Scientist: The surface our antibody Fv covers is a mostly helical face of a RelE/ParE family toxin, from a type II toxin-antitoxin system in Robiginitomaculaceae.

The target sequence, possibly one domain of the protein, is: MRRVKWAEKAEAEFLEAIDYISDDNPNAAEAVRQRIIETANLLGRRPIGRPGRMLNVYEKTVLKTSYILAYEVTDEEINIIRVIHSAQNWTPQNWPKD

The starting design is: VH: QVQLVQSGAEVKKPGSSVKVSCKASGGLSKVKKLSWVRQAPGQGLEWMGWIRTSRGKTNYAQKFQGRVIITADESSNTAYMELNSLKSEDTAVYYCAKQELIGELTPDDPATYVLDIWGQGTMVTVSS VL: DIVLTQTPLSLPVSLGDQASISCRSSQSLLHSNGGTYVHWYLQKPGQSPKLLIYKTSTRASGVPDRFSGSGSGTDFTLKISRVEAEDLGVYFCSQYSQSLGFTFGAGTKLELK

Computed backbone of the complex, before any changes:
């Protein structure tokens, strides 16, 4: 079981996503918030993601949402580094680095 | 760091309109959601509405529906609040404020909104 | 509608006093998971309001630890353990709801005796 932590950029992206959805549908924003948090916590318990677009970065889709968690794995930790809207076209060359 | 700088004081006659500007130094794109709040002399604070600056979606307090228009112009980094059909009771200081979502990364801590950066205020006096 | 009622409306103090300001909501602000949120703003003389405490009890950046907030449901309190001259001004409690936006209490003026 690995500890789940969030990079500062991932926290900001998470809150921005929820803020944006809430303009039109506050109930949907709350549902998406819950699903993202649940998915992140599950990553600490189970290896459920897949290798991502970047070397050593994994990705997990957040079911019933348009969001993807990008994360790193060590022996002790899951580090959520990005919260990405699935419509964005990220490649290794244009992946934001932190 | 964003600062909000508002237009100067105005004196208006009843029945006219006023348009107050709020310029975001550092860029309006960093002020994703902006609220307008007014304060009559010696009185409390009254929320008027918010705007999503990137897309122009607004939500107005029911009291101001039909009289207030909030807009944003990203090219000039400026938001505006226009209040129509002015009455003497509209005499107040008008503030713009950055609306910020805050929340924790736990399931039992729902997000909420605060107003964390305020403009200096614009006095609007309505008198005949 | 949610009405926030602050008491007292005026609070005369001497420097060094403990001060306590009450905010009462006309409806419960209790979330289904037990969270409740009132926010506090301070407006010093001649200045814009400034966020002081959010989520009932969390101090905003730079706010001294002599400020504390508490409460749940309908009853919320802001306390100042030792009033300093820079603390004088008007304190507003606030809440946000999706249907109403922001609502504010009428304010409590903290002033010297």
């Amino acid at each position: 079981m690995r500890r789940v932590k969030w990079a500062e950029k991932a926290e900001a992206e998470f809150l921005e996503a929820i803020d944006y959805i809430s303009d039109d549908n506050p109930n949907a924003a709350e549902a998406v918030r819950q699903r993202i948090i649940e998915t992140a916590n599950l990553l600490g318990r189970r290896p459920i993601g897949r290798p991502g677009r970047m070397l050593n970065v994994y990705e997990k889709t957040v079911l019933k949402t348009s969001y993807i968690l990008a994360y790193e794995v060590t022996d002790e930790e899951i580090n959520i580094i990005r919260v990405i809207h699935s419509a964005q076209n990220w490649t290794p060359q244009n992946w934001p680095k932190d | 760091q964003v600062q909000l700088v508002q237009s100067g004081a105005e004196v208006k006659k009843p029945g006219s309109s006023v348009k107050v500007s709020c310029k975001a130094s550092g860029g309006l794109s960093k002020v994703k959601k902006l609220s307008w709040v007014r304060q009559a002399p010696g009185q409390g604070l009254e929320w008027m509405g918010w705007i999503r600056t990137s897309r122009g979606k607004t939500n107005y307090a029911q009291k101001f529906q039909g009289r207030v228009i909030i807009t944003a112009d990203e090219s000039s980094n400026t938001a505006y609040m226009e209040l129509n059909s002015l009455k003497s009771e509209d005499t107040a200081v008008y503030y713009c404020a950055k609306q910020e979502l805050i929340g924790e990364l736990t399931p039992d801590d729902p997000a909420t909104y605060v107003l964390d950066i305020w403009g200096q205020g614009t006095m609007v006096t309505v008198s005949s | 509608d949610i009405v926030l009622t602050q008491t007292p409306l005026s609070l005369p103090v001497s420097l060094g006093d403990q001060a306590s300001i009450s905010c009462r909501s006309s409806q419960s602000l209790l979330h289904s998971n037990g969270g409740t949120y009132v926010h506090w703003y301070l407006q010093k003389p001649g200045q814009s309001p400034k966020l002081l405490i959010y989520k009932t009890s969390t101090r905003a950046s730079g706010v001294p630890d002599r400020f504390s907030g508490s409460g749940s449901g309908t009853d919320f309190t802001l306390k100042i353990s030792r009033v300093e001259a820079e603390d004088l001004g008007v304190y507003f409690c606030s809440q946000y709801s999706q249907s109403l936006g922001f609502t504010f209490g009428a304010g409590t003026k903290l002033e010297l005796k």

Colleague: Numbering runs sequentially along each chain, and mutations are labelled heavy or light. All structures and outcomes here are computed predictions, not measurements.

Scientist: The first trial is heavy Arg52→Ser + light Gln98→Ser. Arg52 salt-bridges target Asp19 and Asp23, hydrogen-bonds to Asp19's backbone and rests against Tyr20, while Gln98 touches target Pro26. True or false: the pair boosts affinity.

Colleague: False; predicted affinity goes down. Ser98 still touches Pro26, but Ser52 keeps only a hydrogen bond to Asp23. The lost salt bridges are the likely cost, though two mutations share this result.

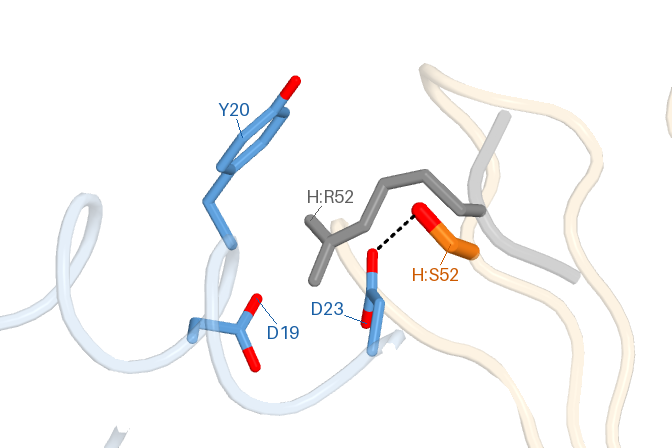
Heavy Arg52→Ser near target Asp19, Tyr20 and Asp23, with the old side chain gray, the new one orange and target residues blue. Only one of the repeated predictions is pictured each time, with dashes for its possible hydrogen bonds; the text counts only contacts that most of the models share.

Scientist: Next is heavy Pro107→Arg + Asp109→Gly. Pro107 lies against target Ile37 and its backbone bonds to target Arg33, which Asp109 grazes. Should I worry about wrecking binding?

Colleague: No, the pair seems to leave predicted binding alone. Neither new residue holds a steady contact, and heavy Leu105 trades target Trp6 for Leu15. The contacts don't explain why the losses cost so little.

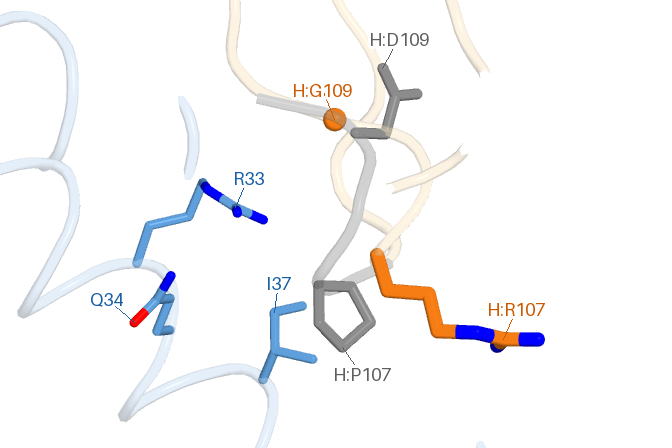
Heavy Pro107→Arg + Asp109→Gly with target Arg33, Gln34 and Ile37.

Scientist: Does heavy Arg52→Ile, replacing the partner of target Asp19 and Asp23, undermine what the starting design does well?

Colleague: Yes, predicted binding is far worse, and the model finds no reliable placement for the antibody. Isoleucine offers neither charge nor a side-chain hydrogen bond, which probably leaves those aspartates unsatisfied.

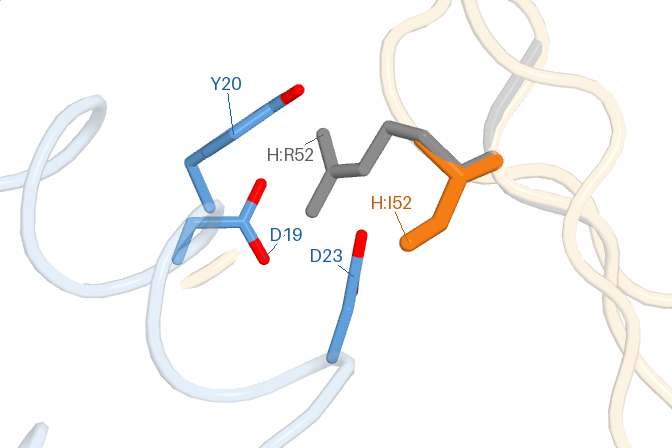
Heavy Arg52→Ile, overlaid on the earlier design's pose, with target Asp19, Tyr20 and Asp23.

Scientist: Heavy Ala111 only brushes target Arg33. Is Ala111→Ser bad news for binding?

Colleague: No, the prediction is neutral. Serine brushes Arg33 too, and its hydroxyl apparently finds no partner on the target.

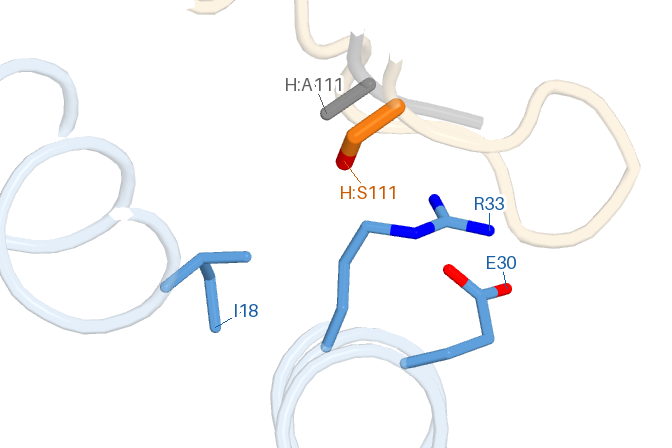
Heavy Ala111→Ser with target Ile18, Glu30 and Arg33.

Scientist: Does heavy Arg52→Pro, at the position bridging target Asp19 and Asp23, leave binding intact?

Colleague: No, it severely impairs predicted binding, and the pose becomes uncertain. Like isoleucine, proline cannot pair with the aspartates, and it may also distort the loop.

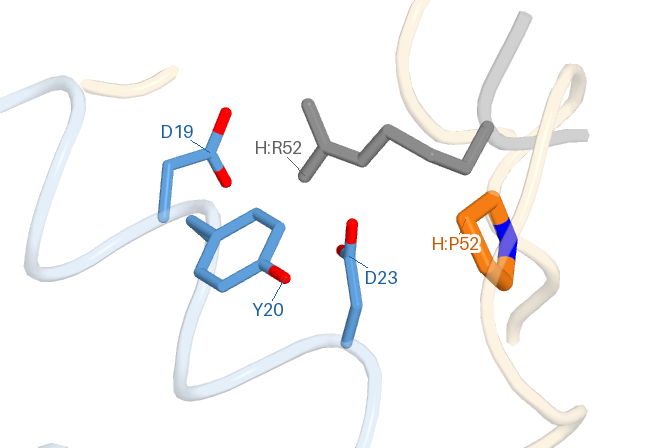
Heavy Arg52→Pro with target Asp19, Tyr20 and Asp23.

Scientist: Light Asn33 just reaches target Gln34. Would Asn33→Leu hurt the antibody's grip?

Colleague: No, binding is expected to hold steady. Leucine skims target Glu30 instead, probably too peripheral a contact to matter.

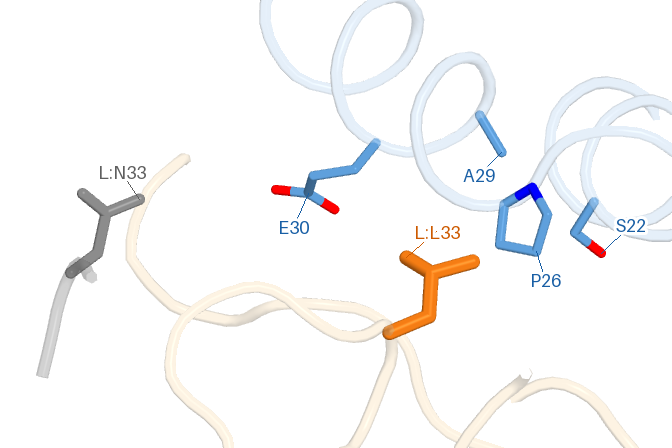
Light Asn33→Leu, with the old binder overlaid on the new pose, near target Ser22, Pro26, Ala29 and Glu30.

Scientist: True or false: light Gln98→Ser alone, where glutamine sits against target Pro26, boosts affinity.

Colleague: False; predicted affinity stays level. Serine keeps that contact, which points to heavy Arg52→Ser as the cause of the first trial's decline.

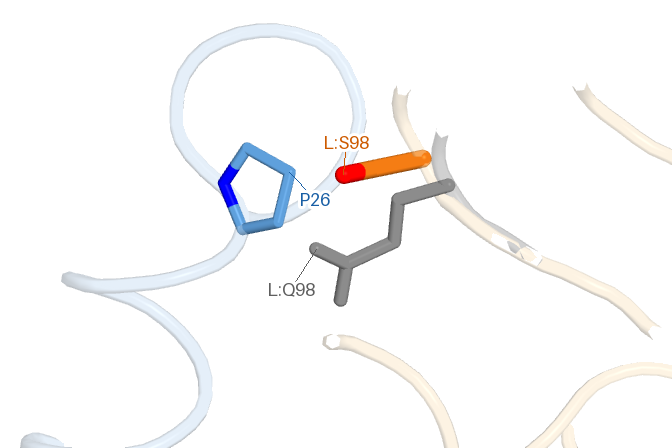
Light Gln98→Ser beside target Pro26.

Scientist: Heavy Glu104 lightly touches target Arg33 and Ile37. I'm worried Glu104→Ser might wreck binding. Should I be?

Colleague: No, it is predicted to enhance it, making this the best design so far. Ser104's backbone hydrogen-bonds to Arg33, while heavy Lys32 eases off target Glu16. Perhaps the smaller side chain lets the CDR-H3 loop settle closer, or shedding a negative charge suits this acidic face.

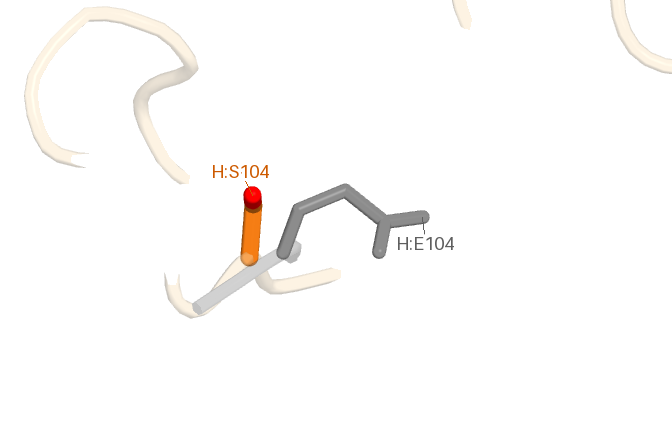
Heavy Glu104→Ser, with no target residue close enough to be drawn.

Scientist: With Ser104 carried forward, heavy Leu101 rests on target Leu15 and Asp19. Does Leu101→Arg undermine the best design so far?

Colleague: Yes, in the prediction it does. Arginine touches target Ile18 and Asp19, but loses Leu15 and forms no salt bridge. This spot seems to favor a hydrophobic side chain despite the nearby acid.

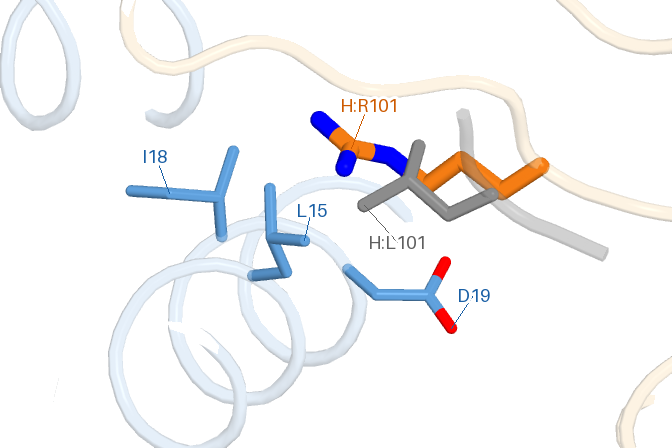
Heavy Leu101→Arg with target Leu15, Ile18 and Asp19.

Scientist: Heavy Lys32 now hardly reaches target Glu16. Is Lys32→Arg bad news?

Colleague: No, predicted binding is about the same. Arginine leans on Glu16 and forms a salt bridge, but a pair at the interface's edge may gain little over contact with water.

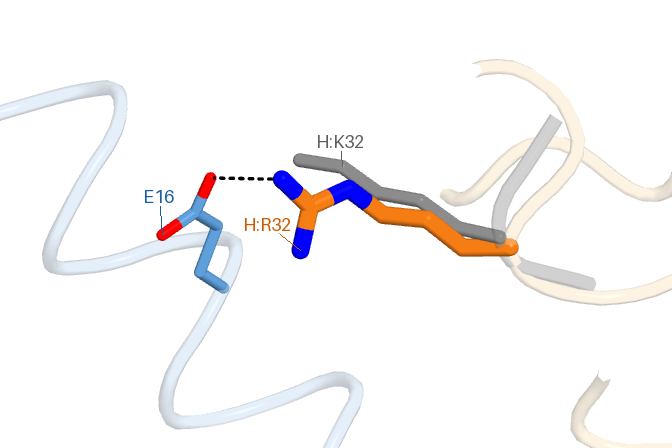
Heavy Lys32→Arg beside target Glu16.

Scientist: Heavy Gly103 makes a glancing contact with target Leu15. Does Gly103→Leu leave binding intact?

Colleague: Yes, and it improves predicted binding, so this becomes the best design so far. Leucine nestles against target Phe14, Leu15, Ile18 and Arg33, and heavy Asp109 gains a backbone hydrogen bond to Arg33. The new side chain probably covers a hydrophobic patch that glycine leaves open.

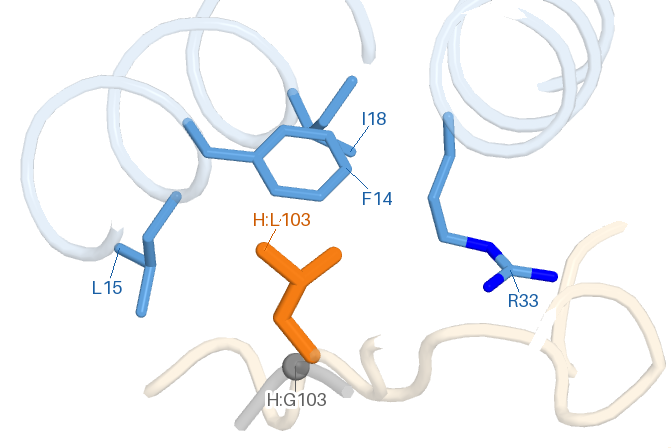
Heavy Gly103→Leu with target Phe14, Leu15, Ile18 and Arg33.

Scientist: On top of that comes heavy Thr106→Tyr + Pro107→Leu. Both old residues bond to target Arg33 through their backbones, and Pro107 also meets target Ile37. Would this variant hurt the grip?

Colleague: No, it is expected to improve it, and both mutations join the best design so far. The backbone bonds persist, and Leu107 spreads across target Gln34, Ile37 and Glu38. That broader packing is a plausible reason, but the trial cannot separate leucine's share from tyrosine's.

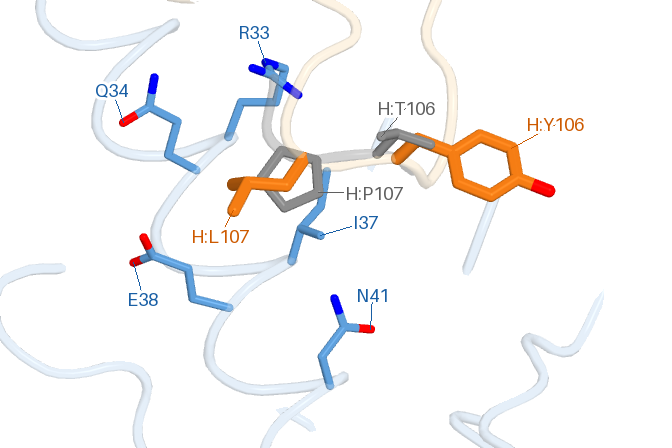
Heavy Thr106→Tyr + Pro107→Leu with target Arg33, Gln34, Ile37 and Glu38.

Scientist: Heavy Pro110 sits at the fringe of target Glu30 and Arg33. True or false: Pro110→Asp boosts affinity.

Colleague: False; computed affinity falls. Aspartate puts a negative charge near Glu30, and heavy Asp109 loses its backbone bond to Arg33. Repulsion is a likely cause, perhaps along with a looser loop.

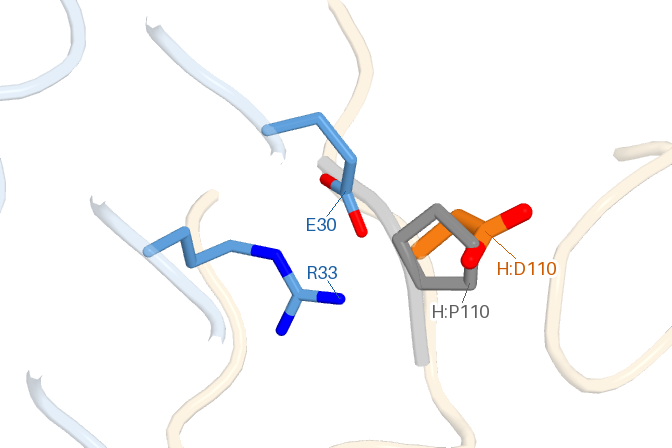
Heavy Pro110→Asp with target Glu30 and Arg33.

Scientist: Heavy Asp109 holds target Arg33 through its backbone. Should I worry about Asp109→Glu?

Colleague: No, modelled binding is essentially unchanged. Glutamate keeps both the charge and the bond, and a backbone contact presumably cares little about side-chain length.

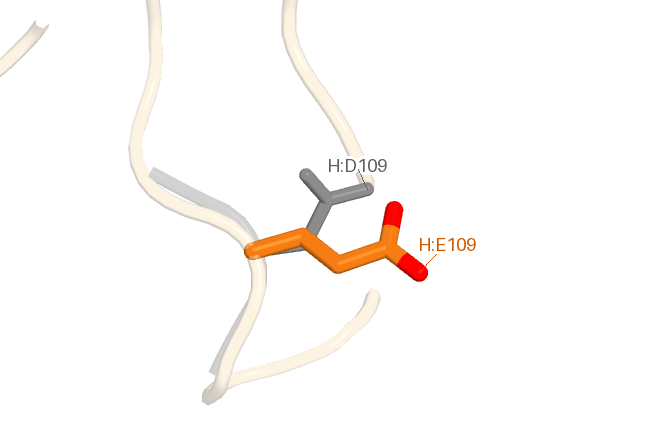
Heavy Asp109→Glu, with no target residue near enough to show.

Scientist: Now heavy Arg52→Ser + Leu107→Pro. Arg52 bridges target Asp19 and Asp23, while Leu107 bonds to target Arg33 and covers Gln34, Ile37 and Glu38. Does the pair undermine the best design so far?

Colleague: Yes, predicted binding weakens. Ser52 has only a hydrogen bond to Asp23, and Pro107 keeps Arg33 and Ile37 but loses the other two. Heavy Lys33 picks up a salt bridge to target Asp19 and heavy Arg55 a bond to target Tyr20's backbone, apparently without making up the difference. Either mutation could contribute.

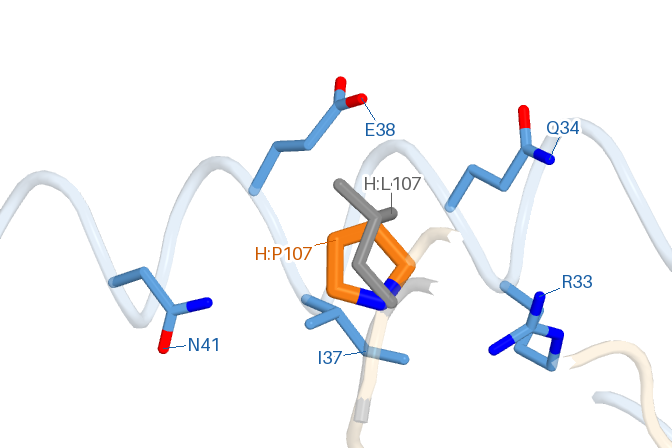
Heavy Leu107→Pro with target Arg33, Gln34, Ile37 and Glu38.

Scientist: Heavy Ala111 still just brushes target Arg33. In this newer background, is Ala111→Ser bad news?

Colleague: No, the prediction is neutral again. Serine remains marginal, while backbone bonds to Arg33 shift, with heavy Ser104 gaining one and heavy Leu107 and Asp109 losing theirs. The loop seems to have several comparable ways to hold that arginine.

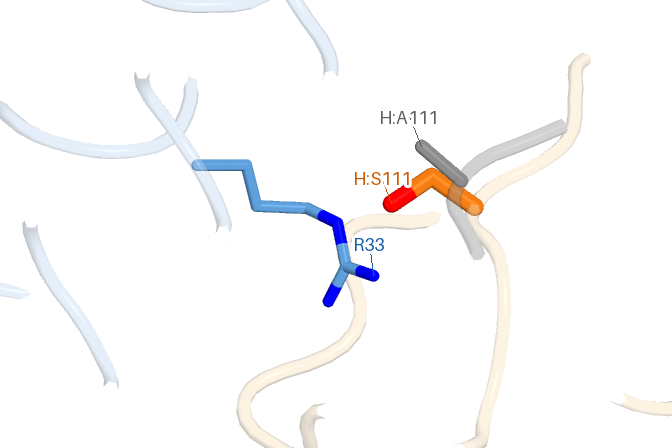
Heavy Ala111→Ser beside target Arg33.

Scientist: Which design is best overall?

Colleague: The one carrying heavy Gly103→Leu + Glu104→Ser + Thr106→Tyr + Pro107→Leu, all in CDR-H3. It is predicted to bind far better than the start, with a confidently modelled interface.

Its sequence is: VH: QVQLVQSGAEVKKPGSSVKVSCKASGGLSKVKKLSWVRQAPGQGLEWMGWIRTSRGKTNYAQKFQGRVIITADESSNTAYMELNSLKSEDTAVYYCAKQELILSLYLDDPATYVLDIWGQGTMVTVSS VL: DIVLTQTPLSLPVSLGDQASISCRSSQSLLHSNGGTYVHWYLQKPGQSPKLLIYKTSTRASGVPDRFSGSGSGTDFTLKISRVEAEDLGVYFCSQYSQSLGFTFGAGTKLELK

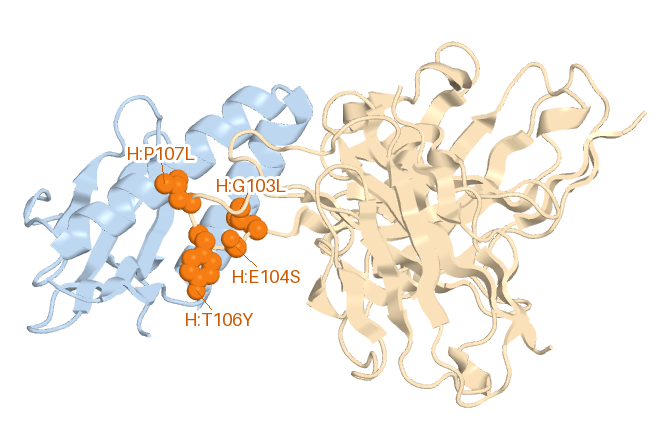
The whole final complex, with the target pale blue, the binder pale orange and side chains that differ from the start as orange spheres.

Scientist: So what does this target want from a binder?

Colleague: The predictions favor positive charge facing target Asp19, Asp23 and Asp24. Heavy Arg52 is central, supported by heavy Lys33, Arg55 and Lys57, while heavy Trp50 rests on Asp23 and heavy Tyr113 hydrogen-bonds to Asp19.

They also favor hydrophobic side chains, here leucines at heavy 101, 103 and 105, over target Trp6, Phe14, Leu15 and Ile18. Serine does better than glutamate at heavy 104. Heavy Tyr106 and Leu107 are favored as a pair, with the leucine covering target Ile37 and its neighbors, and the loop's backbone holds target Arg33.

The mutations tried at heavy 32 and 111, light 33 and 98, and glutamate at heavy 109 make little predicted difference. The predictions argue against replacing heavy Arg52 with an uncharged residue, putting arginine at heavy 101, or placing an acid at heavy 110 beside target Glu30.